Redesigning a minibinder for 5-hydroxyisourate hydrolase

The target is 5-hydroxyisourate hydrolase from Neognathae.

Target sequence: MAEVGKGTLTTHVLNTATGLPAAGLAVRLAQLQEPGPQWTELAQRHTDADGRCQSLLAPEQAKAGTYKLHFETAEYWQGLGHTSFYPFVEVIFIITDPTQKLHVPLLISPYSYTTYRGS

Starting binder sequence: GAEFDLHVQGPNFTIDIILIIDDNLTLDAVITDLDGVERHFSADFEIKPDRSRNVFQVRVPLDDDRDIVLVLTIYRDDDGDLEPALLAREVPR

A model of the two together, with the target as the first chain:
Amino acid sequence: MAEVGKGTLTTHVLNTATGLPAAGLAVRLAQLQEPGPQWTELAQRHTDADGRCQSLLAPEQAKAGTYKLHFETAEYWQGLGHTSFYPFVEVIFIITDPTQKLHVPLLISPYSYTTYRGS
Amino acid sequence: GAEFDLHVQGPNFTIDIILIIDDNLTLDAVITDLDGVERHFSADFEIKPDRSRNVFQVRVPLDDDRDIVLVLTIYRDDDGDLEPALLAREVPR
């Protein structure tokens, strides 16, 4: 009886030009080193058929700090025959309580992107 | 009810939006152009609670020569939770 669970950090990418999930989009997670300006890569994933990454941050890796998600959006758009204005999108955020689940969604089009919080 | 804070990044603007969703949807937006000039926009919409999807379109000024068309979709998923989707496109005035 193995539990199939989600990680402490998830994302969901929606292609707003089609209204459909952005599947197969490469996503990397990094944490800001302290002290210093360098980033330590923690994970590299591709969004699944529903445009989701479920387990970006393992519980043992989770700690308070500054993180970034790097989305290879131009590669995604190029694969669909579209030119992207942005070469990639990065969302930088702070985890203050690493015991909480965190969801960082992204909405993309070739010329704009949106992130949001709430429910 | 639901509340969302959205940040939209476009090539010549940003938009910060607060959505408050109860029986109606309240949208409050601040549009910032490349010169840092802020323009405010507010609107209320009726939500049809029996629909899995509600779509709203507004046109807001960006600067003297351009508007932004915002298309906001509110999805209700299988669990009854709300999710926003937003498309923002510059258009000439």

All structures and binding changes here come from a computational model judging predicted interfaces, and none is measured.

Problem. The binder's Gln9, in its first strand, lies against target Tyr86 and Tyr113 and pairs with the Tyr113 backbone. Does Q9S strengthen or weaken the complex?

Solution. It is predicted to do neither, so the starting design remains the current lead. Serine keeps the pairing and hydrogen-bonds to Tyr86, which may offset its smaller surface.

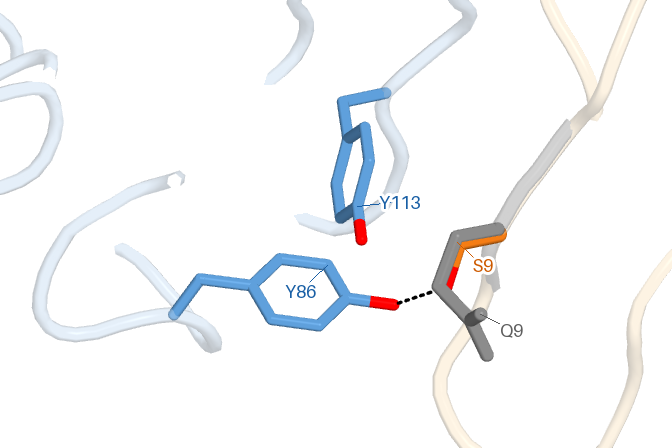
Q9S beside Tyr86 and Tyr113, with the old side chain gray, the new one orange and target residues blue. These views use one predicted model apiece and draw its polar contacts as dashes; the text follows the consensus of the predictions, so the two can differ.

Problem. The binder's Leu87, in its seventh strand, rests against Thr16 in a target loop. Is L87D favourable or unfavourable for binding?

Solution. Favourable, the model predicts, and this design becomes the current lead. Aspartate stays against Thr16 and adds a hydrogen bond to it. A polar partner probably suits this hydroxyl-bearing residue better than leucine does.

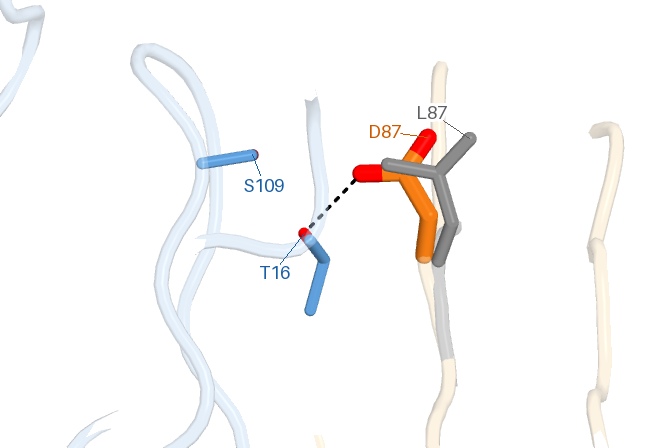
L87D with target Thr16 and Ser109.

Problem. The binder's Leu86, also in the seventh strand, only grazes target Thr16, Leu107 and Thr114. What does L86W do to binding?

Solution. It greatly impairs predicted binding and is dropped. Tryptophan makes the same faint contacts, while hydrogen bonds from binder Glu83 to target Tyr116 and binder Ala88 to target Ser112 disappear. The bulky ring may displace its strand.

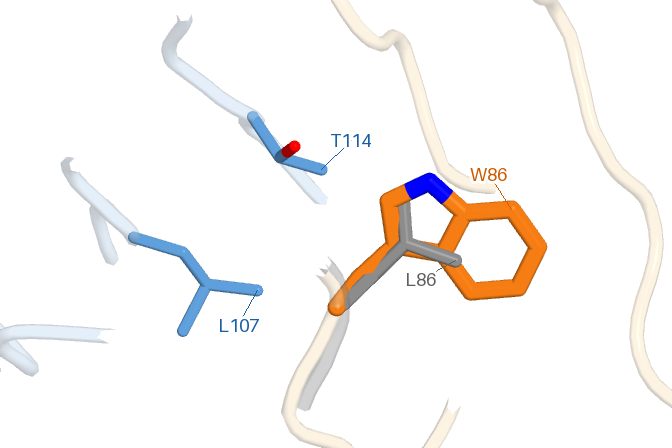
L86W with target Leu107 and Thr114.

Problem. The binder's Asp5, in the first strand, pairs backbone to backbone with target Arg117. Does D5E strengthen or weaken the complex?

Solution. Neither, according to the prediction, and the current lead stands. Glutamate keeps the charge and the pairing. A backbone bond should care little about an extra side-chain carbon.

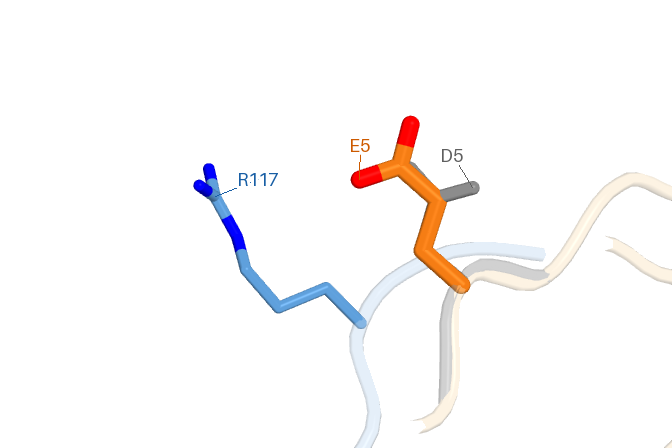
D5E beside target Arg117.

Problem. Early in the binder's first strand, Glu3 pairs with the backbone of target Ser119, while binder Asp87 hydrogen-bonds to target Thr16. State whether E3Q with D87K is favourable or unfavourable.

Solution. The pair is predicted to be unfavourable and is set aside. Gln3 keeps its pairing, but Lys87 touches Thr16 without a hydrogen bond, and other contacts shift along both strands. Losing the aspartate is a plausible cause, though neither replacement is tested alone.

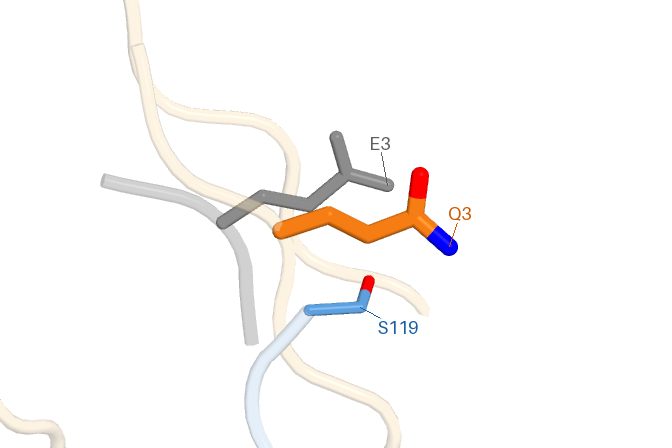
E3Q beside target Ser119.

Problem. In the current lead, Gln9 lies against target Tyr113, pairs with its backbone and makes a backbone hydrogen bond to target Tyr86. Explain what Q9M does to binding.

Solution. It leaves predicted binding about unchanged and is not adopted. Methionine keeps the Tyr113 contacts but loses the Tyr86 bond. Since serine is also tolerated, the backbone pairing seems to matter more than the side chain.

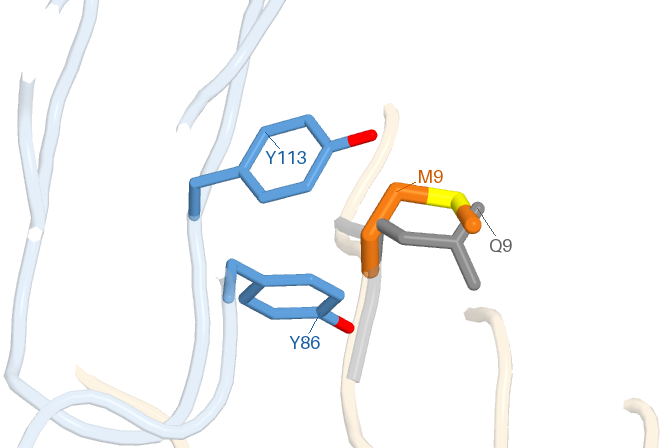
Q9M with target Tyr86 and Tyr113.

Problem. In the binder's first strand, Ala2 brushes target Ser119, and Phe4 nestles against target Tyr116, Gly118 and Ser119. Do A2T and F4T together strengthen or weaken the complex?

Solution. They weaken the modelled complex greatly and are discarded. Thr2 makes no lasting contact, Thr4 reaches only Tyr116, and binder Glu3 unpairs from Ser119. Threonine probably cannot cover the surface that the ring does, although A2T may contribute.

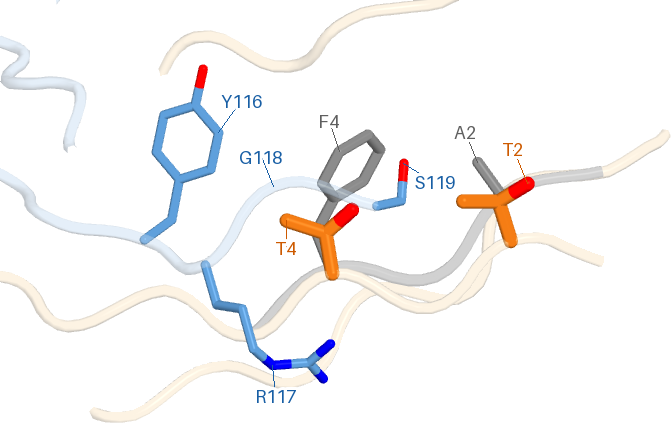
F4T and A2T with target Tyr116, Arg117, Gly118 and Ser119.

Problem. The binder's Asp50 sits in a loop without steady target contact, and its Pro84, in the seventh strand, leans on target Tyr116. Is D50G with P84V favourable or unfavourable?

Solution. Highly unfavourable in the prediction, so the current lead stays. Gly50 still makes no steady contact and Val84 still meets Tyr116, but binder Phe4 loses target Ser119 and binder Ala88 its bond to target Ser112. Removing a rigid proline or adding a flexible glycine could each unsettle the binder.

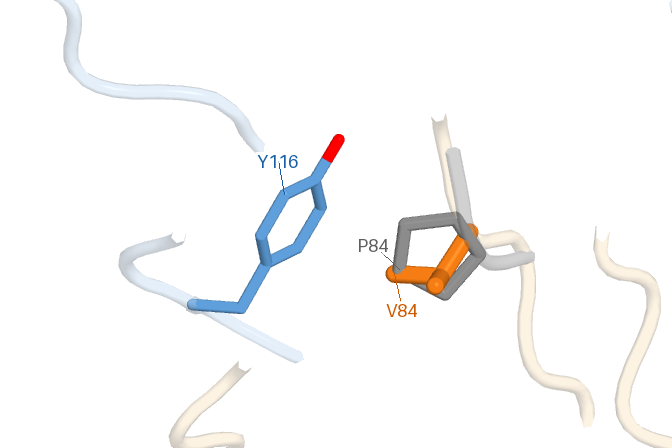
P84V beside target Tyr116.

Problem. The binder's Asp5 pairs with target Arg117, and its neighbour Leu6 lies across target Thr114 and Tyr116. What do D5Q and L6F do to binding?

Solution. They impair predicted binding and are not kept. Both new residues retain these contacts, but binder Glu83 loses its bond to Tyr116. Phenylalanine might crowd that tyrosine, or the lost negative charge near Arg117 might matter.

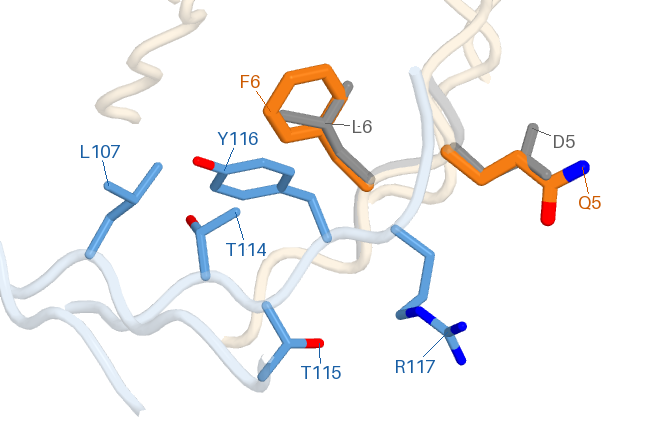
L6F and D5Q with target Leu107, Thr114, Thr115, Tyr116 and Arg117.

Problem. The binder's Leu6 touches target Thr114 and Tyr116, and its Asp87 bonds to target Thr16. Does L6I with D87L strengthen or weaken the complex?

Solution. The pair is predicted to weaken it sharply and is dropped. Ile6 loses Thr114, while Leu87 only skims target Thr16 and Ser109. Reversing the earlier gain at position 87 probably explains part of this, and isoleucine's branching near the backbone may add to it.

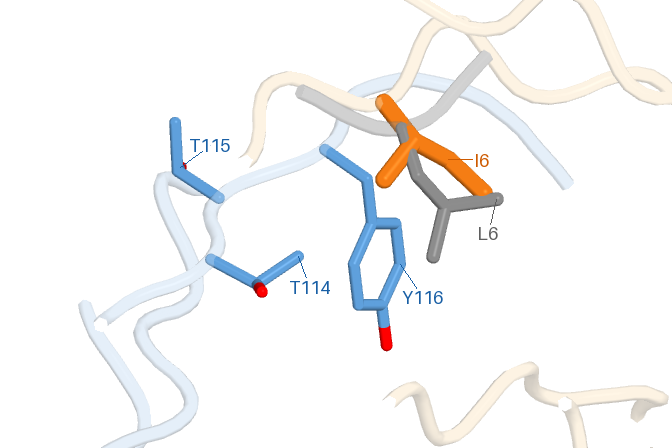
L6I with target Thr114, Thr115 and Tyr116.

Problem. The binder's Phe4 covers target Tyr116, Gly118 and Ser119, while its Asp5 pairs with target Arg117. State whether F4L with D5S is favourable or unfavourable.

Solution. Very unfavourable, by the model's estimate, and the current lead holds. Ser5 stays paired, but Leu4 makes only glancing contact with Arg117 and Gly118, and binder Glu83 and Ala88 lose their hydrogen bonds to the target. Hydrophobicity without a flat ring may be insufficient, though D5S could share the blame.

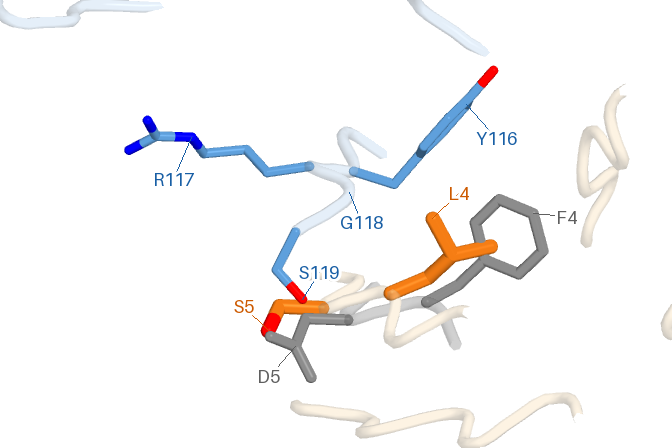
F4L and D5S with target Tyr116, Arg117, Gly118 and Ser119.

Problem. The ring of the binder's Pro84 sits against target Tyr116. Explain what P84M does to binding.

Solution. It severely impairs predicted binding and is set aside. Methionine still touches Tyr116, but binder Glu83 loses its bond to that tyrosine and binder Phe4 slips off target Ser119. Proline probably supplies a compact, fixed shape that positions the surrounding residues.

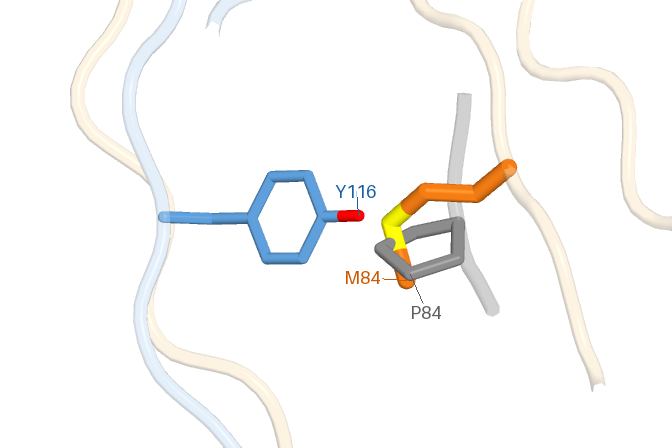
P84M beside target Tyr116.

Problem. The binder's Gln9 contacts target Tyr86 and Tyr113, and Pro11, in the following binder loop, touches target Phe85. Do Q9I and P11F together strengthen or weaken the complex?

Solution. They weaken the modelled complex considerably and are left behind. Ile9 keeps its contacts, and Phe11 reaches target Tyr111 as well as Phe85, so contacts do not explain the result. The loop may need proline's shape, but that replacement is not isolated.

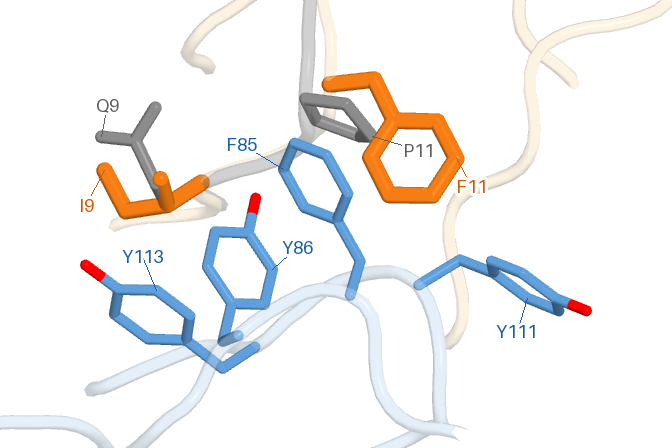
Q9I and P11F with target Phe85, Tyr86, Tyr111 and Tyr113.

Problem. The binder's Phe4 lies over the end of the target chain, touching Tyr116, Gly118 and Ser119. Is F4R favourable or unfavourable?

Solution. It is predicted to be strongly unfavourable and is not adopted. Arginine hardly reaches Tyr116, and binder Glu3, Glu83 and Asp87 lose their hydrogen bonds to the target. New contacts, including a salt bridge from binder Asp16 to target Arg117, do not compensate. As the threonine and leucine designs also suggest, the aromatic ring seems to anchor this end.

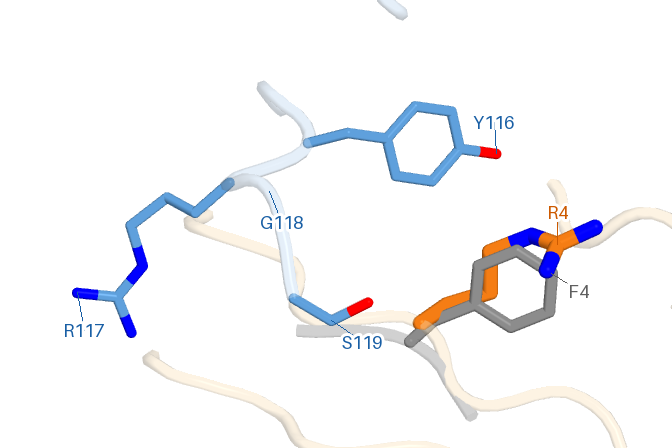
F4R with target Tyr116, Arg117, Gly118 and Ser119.

Problem. The binder's Asp5 pairs with target Arg117, and its Ala85, in the seventh strand, is in slight contact with target Leu14 and Leu107. What do D5E and A85M do to binding?

Solution. They enhance predicted binding, and this design becomes the current lead. Glu5 keeps the pairing, while Met85 settles against target Thr16 and Gly19. Because D5E alone looks neutral, the gain probably comes from methionine, whose long, flexible side chain covers surface beyond alanine's reach.

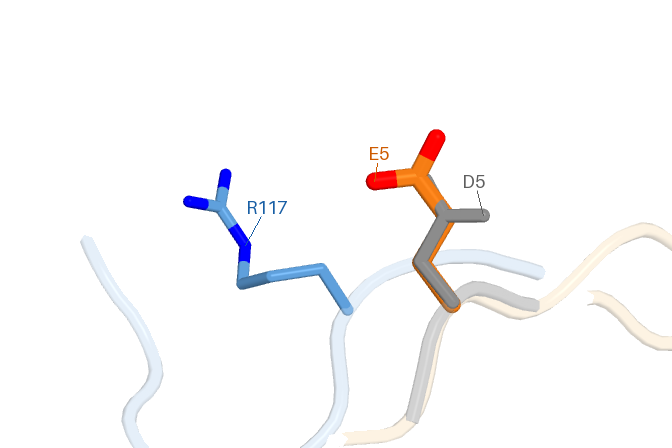
D5E beside target Arg117.

Problem. The binder's Leu6 spans target Thr114 and Tyr116. Does L6A strengthen or weaken the complex?

Solution. It weakens the predicted complex, so leucine stays. Alanine keeps Tyr116 but loses Thr114, and binder Phe4 leaves target Ser119, although binder Leu86 now meets target Leu107. Together with the phenylalanine and isoleucine designs, this suggests that both size and shape count here.

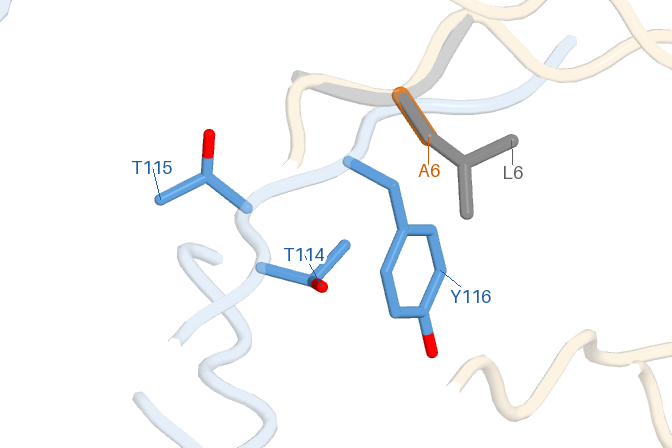
L6A with target Thr114, Thr115 and Tyr116.

Problem. The binder's His7, in the first strand, pairs with the backbone of target Thr115, and its Pro84 touches target Tyr116. State whether H7Y with P84F is favourable or unfavourable.

Solution. Unfavourable in the model, and the current lead is retained. Both contacts survive and others appear, including a salt bridge from binder Asp77 to target Arg52, but binder Asp87 loses its bond to target Thr16. Removing proline is a likely cause, given P84M, though H7Y is not tested separately.

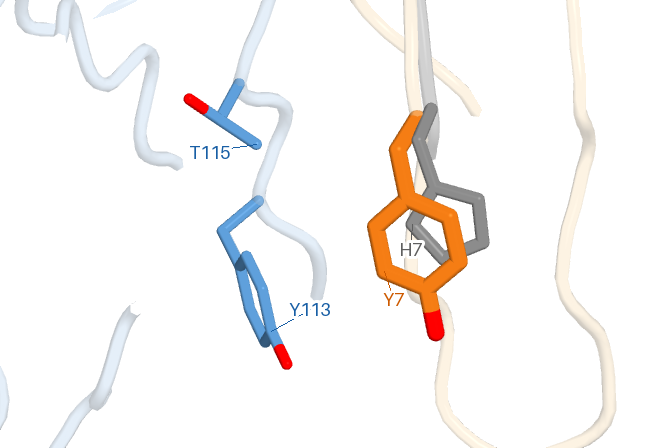
H7Y with target Tyr113 and Thr115.

The best design overall carries D5E, A85M and L87D. It is predicted to bind far better than the start, and its modelled interface is a confident one.

Final binder sequence: GAEFELHVQGPNFTIDIILIIDDNLTLDAVITDLDGVERHFSADFEIKPDRSRNVFQVRVPLDDDRDIVLVLTIYRDDDGDLEPMLDAREVPR

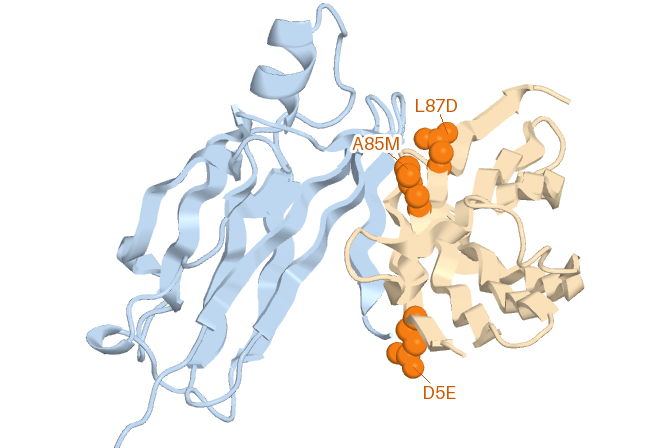
The final complex, with the target pale blue, the binder pale orange and side chains that differ from the start as orange spheres.

For this target, the predictions favor a binder strand whose residues 3, 5, 7 and 9 pair with the backbone of target Ser119, Arg117, Thr115 and Tyr113. Position 5 accepts aspartate or glutamate, and position 9 glutamine, serine or methionine. The intervening side chains supply the packing: an aromatic ring at position 4 over target Tyr116 to Ser119, and leucine at position 6 across Thr114 and Tyr116. Val8 against target Thr114 and Pro11 against target Phe85 continue the contact.

On the binder's seventh strand, the predictions favor proline at 84 against target Tyr116, methionine at 85 against Thr16 and Gly19, and aspartate at 87, which in the final model hydrogen-bonds to Thr16 and Tyr111. They argue against removing the ring of Phe4, shrinking Leu6, replacing Pro84 or putting tryptophan at 86. Added contacts alone do not ensure better predicted binding, and the weaker designs often lose existing hydrogen bonds, notably those from binder Glu83 to target Tyr116 and binder Ala88 to target Ser112.